# Fitting a nanobody to an Aquisalinus thioesterase

A phenylalanine on a loop of the target is the landmark of this site: all three binding loops (CDRs) of the starting nanobody meet it. The target is a thioesterase domain-containing protein from Aquisalinus. Every structure and outcome here is a prediction from evaluating modelled interfaces, and none is measured.

Target sequence: MSDTPAQPDDQKLEIGDDLPDFILPMMEASRQFIQNEHNLFARLKTFRPTRIMRGQADFSITVPADFSAAPADSGGQVIHGGIFTILLDTILAYTVWTRLDRFMPIATINLKTDYLGHAEPEQAIKVMAQCEGIADDVAFCSGKAVCAGTGDVIALAEGTFMVGTKGRSSASRL

Starting nanobody: EVQLVESGGGVVQPGGSLRLSCVASRITSPIFFFAWYRQTPGNQRDWLATILGGIFISYADSVKGRFTVSRDNAKNTVYLQMNSLRPEDTALYYCRDYNTGYWGQGTLVTVSS

Structure prediction before any mutation:
């Protein structure tokens, strides 16, 4: 029998052919930092990229019960929706960096999240995000979090990011 | 335009140590984002270590525990301390400034008995 188990979606990292060369080193440095620090992302059960392409980033995520909003009335726990806003802010930022020819600092200008469904602790979640484009040093991004098994939408996000240090001081322009 | 100059390469016996330096002539971004790479003839440059913002530091598995990256902000210098050197570490070593996209010219490290 040649029955090979299907490759788990969340264990393979698909990497685009045309990524800026700083992307993978940046992500690896962040990953090693998270593993050694007490911060929000270190407390996630899973927070792992599955696909990184120019303008696109997909992540596999599992959130532990520590982040529950309150016990569900039916006896199930529900993850606090705000975690998805934090996660999407970070993942959208990666999509912006994948479009840059060289590393530049970015900053979130705004982020809107629509909370459309629920996630339970330990549930496999897929986040898919993209940078739609950059105009005049403003990047426009969107993304969503879905239940990996059903595709049901948990949250949608739209955001804009400022790319790089804006301008010189006013004095240098005079 | 930033120029990067690597130095500190040389010939060393297996098990020995070397410290490489990469000096940036200057200035670009408020965020310090550099990496060390190495290259053997006929191969692509292999990533070794990254330092980002002074606190985000990472290493390739092949050098983790043996190599340490650090910086001196006052001198705009990045260091690569290489310990427990092996013959397979023989390569041309480059630094890369991710803010400018520039490479240095490289410094040769030869590990031989």
């Amino acid at each position: 029998m040649s029955d090979t188990p299907a490759q788990p979606d969340d264990q393979k990292l698909e990497i685009g052919d045309d990524l800026p060369d700083f992307i993978l080193p940046m992500m690896e440095a962040s990953r090693q930092f998270i593993q050694n620090e007490h911060n929000l992302f270190a407390r996630l059960k899973t927070f792992r990229p599955t696909r990184i392409m120019r303008g696109q980033a997909d992540f596999s995520i599992t959130v532990p019960a520590d982040f529950s909003a309150a016990p569900a009335d039916s006896g199930g726990q529900v993850i606090h929706g705000g975690i998805f806003t934090i996660l999407l802010d970070t993942i959208l930022a990666y999509t912006v960096w994948t479009r840059l020819d060289r590393f530049m600092p970015i900053a979130t200008i705004n982020l809107k999240t629509d909370y459309l469904g629920h996630a339970e602790p330990e549930q496999a979640i897929k986040v898919m995000a993209q940078c739609e484009g950059i105009a005049d040093d403003v990047a426009f991004c969107s993304g969503k979090a879905v239940c990996a098994g059903t595709g049901d939408v948990i949250a949608l996000a739209e955001g804009t990011f400022m790319v790089g240090t804006k301008g010189r001081s006013s004095a240098s322009r005079l | 335009e930033v120029q990067l100059v690597e130095s500190g390469g040389g010939v060393v016996q297996p098990g020995g140590s070397l410290r490489l330096s990469c000096v940036a002539s200057r200035i670009t971004s408020p965020i310090f984002f550099f990496a060390w790479y190495r290259q053997t003839p006929g191969n692509q440059r292999d990533w070794l270590a990254t330092i980002l913002g002074g606190i985000f530091i990472s290493y390739a598995d092949s050098v983790k525990g043996r190599f340490t990256v650090s910086r001196d902000n006052a001198k705009n210098t990045v260091y690569l301390q290489m310990n427990s050197l092996r013959p397979e570490d023989t390569a041309l070593y480059y630094c890369r400034d991710y803010n400018t996209g520039y490479w240095g010219q490289g410094t040769l490290v030869t590990v031989s008995s």

Numbering runs sequentially along each chain, without an antibody numbering scheme. The landmark is target F103, and nearby a helical stretch presents target F22, P25, M26, A29 and F33. All mutations are in the binder. Each mutant is made from the running best and compared with it, beginning with the starting nanobody.

## CDR1 and the patch around target F103

From what the model says, the combination of T28D, P30R, I31G and S58G likely enhances binding. In CDR1, P30 only grazes the target, whereas R30 hydrogen-bonds to the backbone of target K166 and lies against target R168. Position 28 makes no steady contact before or after.

Both glycines give up contacts. G31 loses most of the isoleucine's packing on target F103 and P105, and G58 in CDR2 loses a hydrogen bond to the backbone of target A29. The arginine's reach may compensate, but no single mutation can be credited. All four are carried forward.

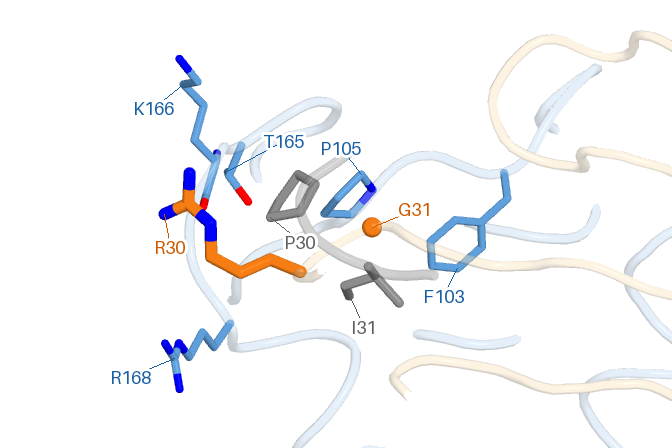
P30R and I31G near target F103, P105, K166 and R168, with old side chains gray, new ones orange and target residues blue. In every panel, a dashed line is a polar contact in that particular model; some don't hold up in repeat predictions, and the text doesn't count them.

The F33W, L52M mutant is predicted to lose much of its affinity. Binder F33 in CDR1 ordinarily nestles against target F22, M26 and F103, while L52 in CDR2 meets target F103 and L174. The mutant cannot be placed reliably. Both replacements are hydrophobic, so shape may be the trouble, though either could be responsible.

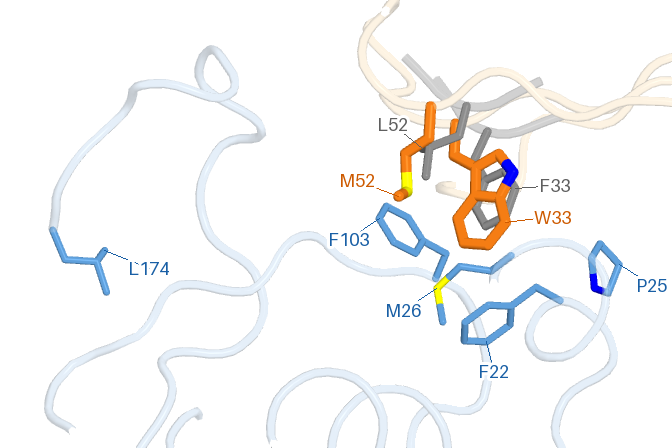
F33W and L52M beside target F22, M26, F103 and L174.

Y98F, in CDR3, is computed to be unfavorable. The ring still rests on target D21, F22 and P25, but its residue's backbone hydrogen bond to target F103 disappears. Binder T50 gains contacts with target P25 and A29, evidently not enough to compensate. Since the deleted hydroxyl is not part of the lost bond, its removal may act indirectly by shifting the loop.

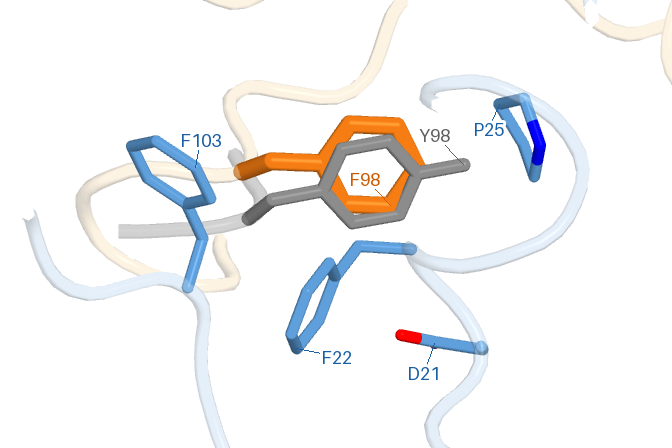
Y98F among target D21, F22, P25 and F103.

## CDR2 and the helical face

F56I brings a predicted gain in affinity. The phenylalanine lies against target F33, A171 and L174, and isoleucine keeps all three while adding target A29. A compact, branched hydrophobic side chain seems to fit closer to the helix than the flat ring does. This mutant becomes the running best.

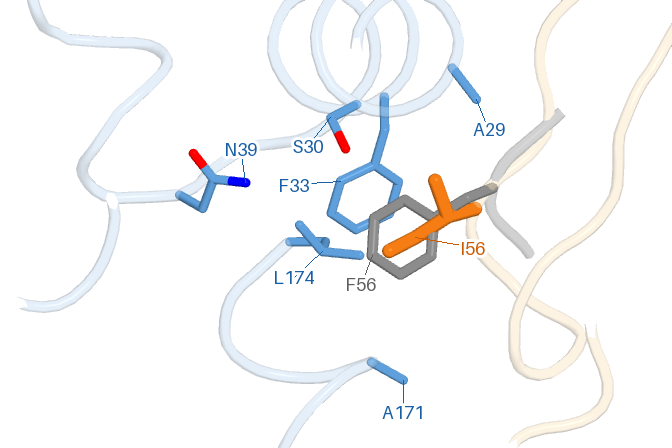
F56I with target A29, F33, A171 and L174.

With F33I and I56L in place, modelled binding falls sharply. These mutations remove the ring that meets target F22, M26 and F103 and move the branch point of the side chain beside target A29 and F33. No dependable pose emerges. Because both hydrophobic contacts change together, leucine at 56 cannot be judged alone.

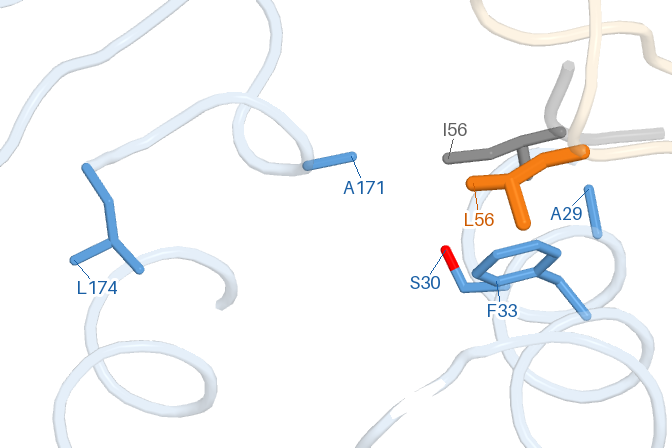
I56L beside target A29, F33, A171 and L174.

The model suggests that I56T with I57R greatly diminishes binding. Threonine still reaches target A29 and F33 but lets go of A171 and L174. Position 57 only brushes target A29 and Q32 with either side chain. A smaller, more polar residue on the hydrophobic patch is the likelier cause, although the arginine may contribute.

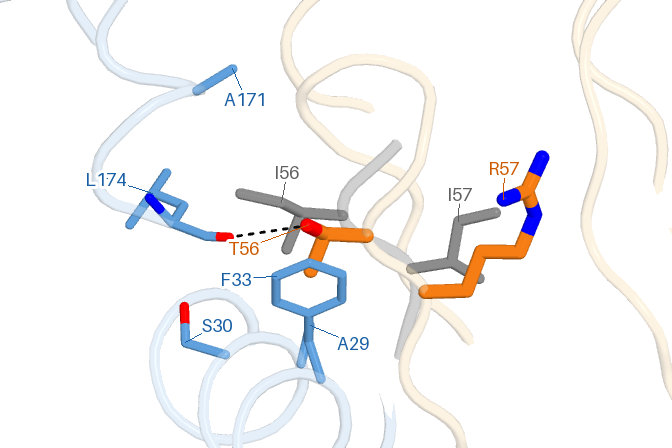
I56T and I57R with target A29, F33, A171 and L174.

The mutant combining F33Q, I55V, G58A and G101Q is expected to lose affinity heavily, and its position on the target is uncertain. Binder residues 55, 58 and 101 have only light contacts beforehand, with target F33, A29/Q32 and R102 respectively. F33Q puts a polar amide where a ring meets target F22, M26 and F103, making it one suspect among four.

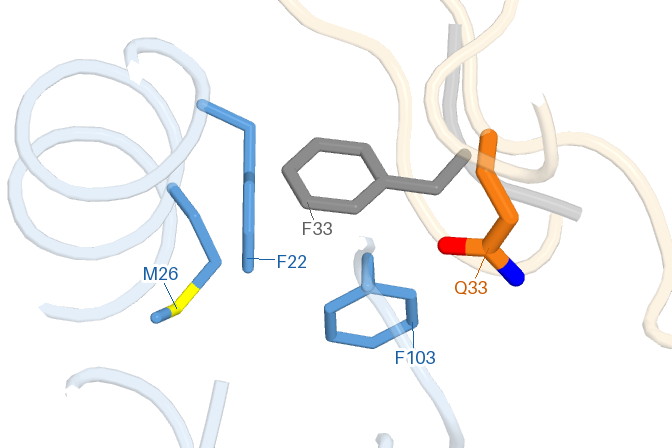
F33Q facing target F22, M26 and F103.

G31F with G58S is predicted to be strongly unfavorable. F31 spreads over target P105, K166 and G167, and S58 settles against target A29 and Q32, where the glycines had little contact. Binder K64 also moves away from the like charge of target R31. These apparent benefits do not explain the loss, a reminder that more contact need not mean a better fit.

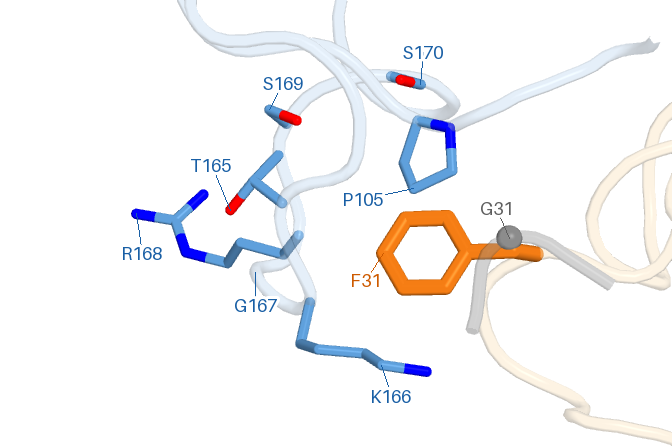
G31F alongside target P105, K166 and G167.

F33W, T50S, I56N and N99T together give a large predicted loss, with no trustworthy pose. T50 and N99 only skim the target beforehand, at P25/A29 and R102/F103 respectively. The other mutations enlarge the ring beside target M26 and put an amide on the hydrophobic patch around target F33. Either might be disruptive, but neither is isolated.

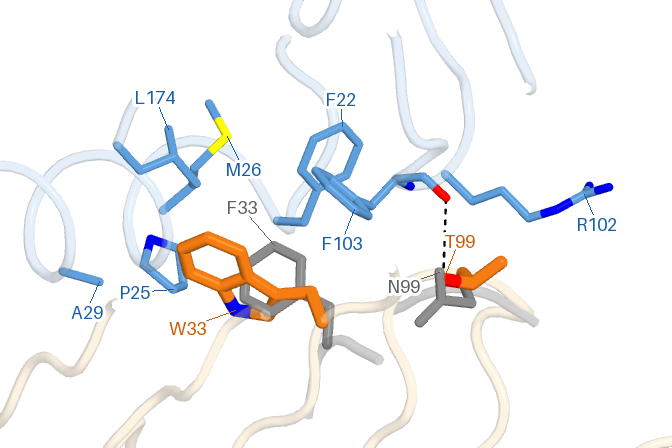
F33W and N99T with target F22, M26, R102 and F103.

With I55D, I56D, Y59H and N99D installed, computed binding drops steeply and the complex has no convincing arrangement. Two carboxylates replace isoleucines next to target F33, where shedding their water would probably be costly. The mutant also alters Y59, whose backbone bonds to target Q32, and adds a third negative charge at a residue that skims target R102 and F103.

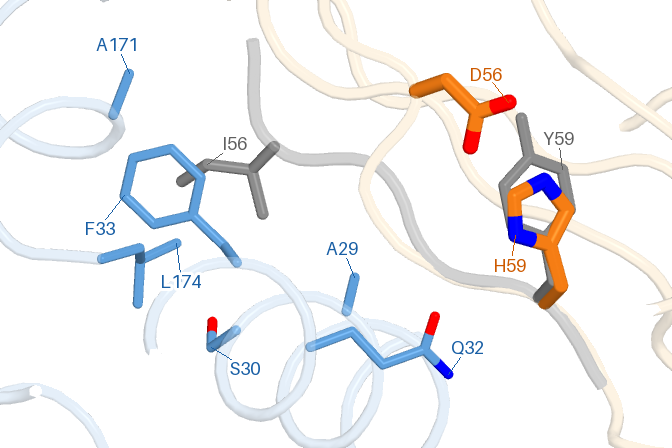
I56D and Y59H, laid onto the earlier design's pose, near target A29, Q32, F33 and L174.

## CDR3 and the rim of the site

According to the model, the set I57V, R96Y, N99K and G101I likely weakens binding greatly. R96 ordinarily forms a salt bridge with target D21, which tyrosine cannot reproduce, and N99K brings positive charge near target R102. Positions 57 and 101 start with only glancing contacts. Without a reliable pose, the causes cannot be separated.

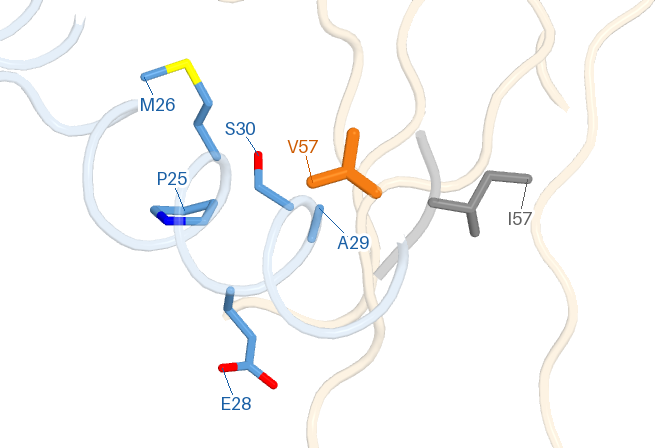
I57V, laid onto the earlier design's pose, near target P25, E28 and A29.

The I57K mutant is predicted to keep roughly the affinity of the running best. Like isoleucine, lysine scarcely meets target A29 and Q32, while binder N99 gains a hydrogen bond to the backbone of target F103. This CDR2 position appears exposed enough to accept a charge, which supports blaming threonine in the I56T, I57R pair. The running best retains I57.

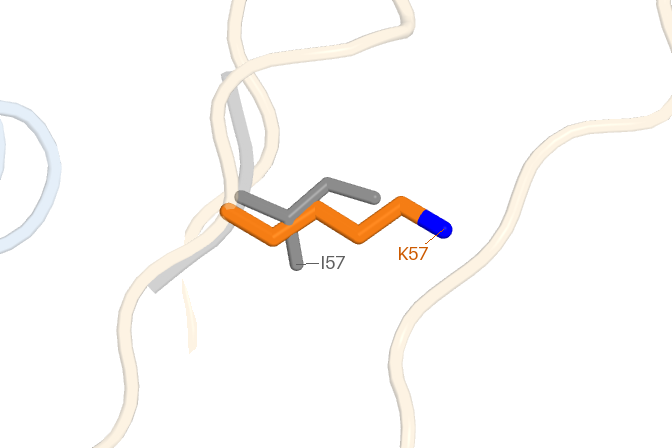
I57K, with no target residue close enough to be drawn.

G101L is modelled as highly unfavorable. The CDR3 glycine only brushes target R102, yet the mutant has no credible pose, so lost contacts explain little. Glycine may permit a backbone shape or close approach that larger residues prevent. That would also fit the mutants containing G101Q and G101I.

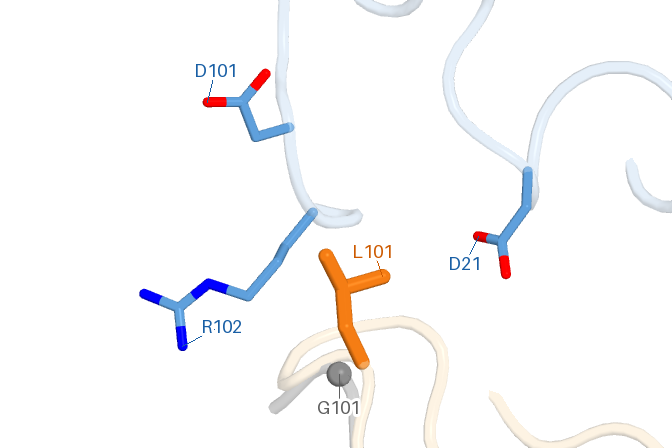
G101L, laid onto the earlier design's pose, near target D21, D101 and R102.

Y98R produces a large predicted loss of affinity and leaves the binder's placement unresolved. Tyrosine covers target D21, F22 and P25 and bonds through its backbone to target F103. Although arginine could pair with the aspartate, a flexible, charged chain probably substitutes poorly for the ring. Of the three residues tried here, tyrosine fares best.

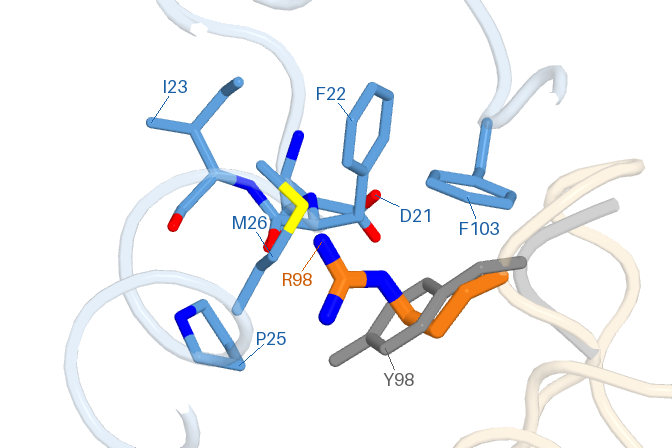
Y98R, laid onto the earlier design's pose, among target D21, F22, P25 and F103.

With Y59V in place, predicted binding falls a long way. The backbone hydrogen bond to target Q32 survives, and binder K64 moves away from the like charge of target R31, so the contacts offer no explanation. The tyrosine may help support CDR2 from within the nanobody.

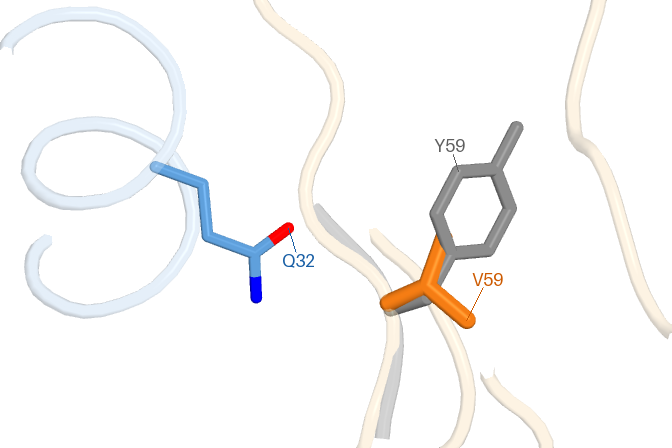
Y59V beside target Q32.

By the model's account, F32S with G54E likely enhances binding. Neither position 32 in CDR1 nor position 54 in CDR2 has a steady target contact before or after. Binder L52, however, gains packing against target M26. The pair may subtly reposition the loops, though their separate effects are unknown. Both mutations are kept.

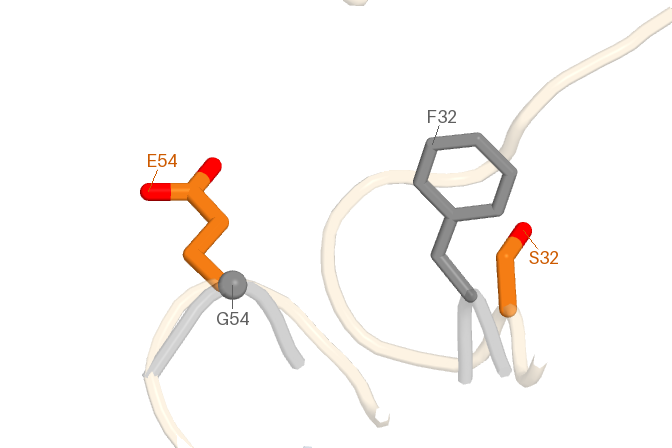
F32S and G54E, with no target residue close enough to be drawn.

## What this target wants

The best design overall carries T28D, P30R, I31G, F32S, G54E, F56I and S58G. It is predicted to bind far better than the starting nanobody, with a confidently modelled interface.

Final nanobody: EVQLVESGGGVVQPGGSLRLSCVASRIDSRGSFFAWYRQTPGNQRDWLATILGEIIIGYADSVKGRFTVSRDNAKNTVYLQMNSLRPEDTALYYCRDYNTGYWGQGTLVTVSS

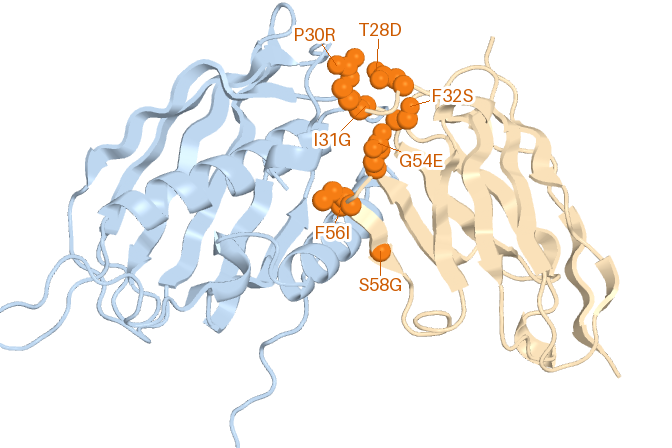
The final complex, with the target pale blue, the binder pale orange and side chains that differ from the start as orange spheres.

The predictions favor a closely fitted hydrophobic center. Binder F33 meets target F22, M26 and F103, with L52 alongside on M26, F103 and L174. Every mutant replacing binder F33 fares much worse, though always with other mutations present. Position 56 prefers isoleucine to phenylalanine against target A29, F33 and L174, and neighboring I55 also covers target F33. The clearest evidence, from single mutations, favors I56, Y59, Y98 and G101.

Around that center, the favored design keeps a positive R96 opposite target D21, framework W47 on target P25 and E28, and T50 on target P25. R30 ends up against target G167 and S169. Position 57 tolerates lysine, and the improved designs have glycine at 31 and 58.

The predictions argue against polar or charged residues on the hydrophobic patches, bulk at 101, and replacing either tyrosine at 59 or 98. They also caution against treating a residue as dispensable just because its side chain makes little contact with the target.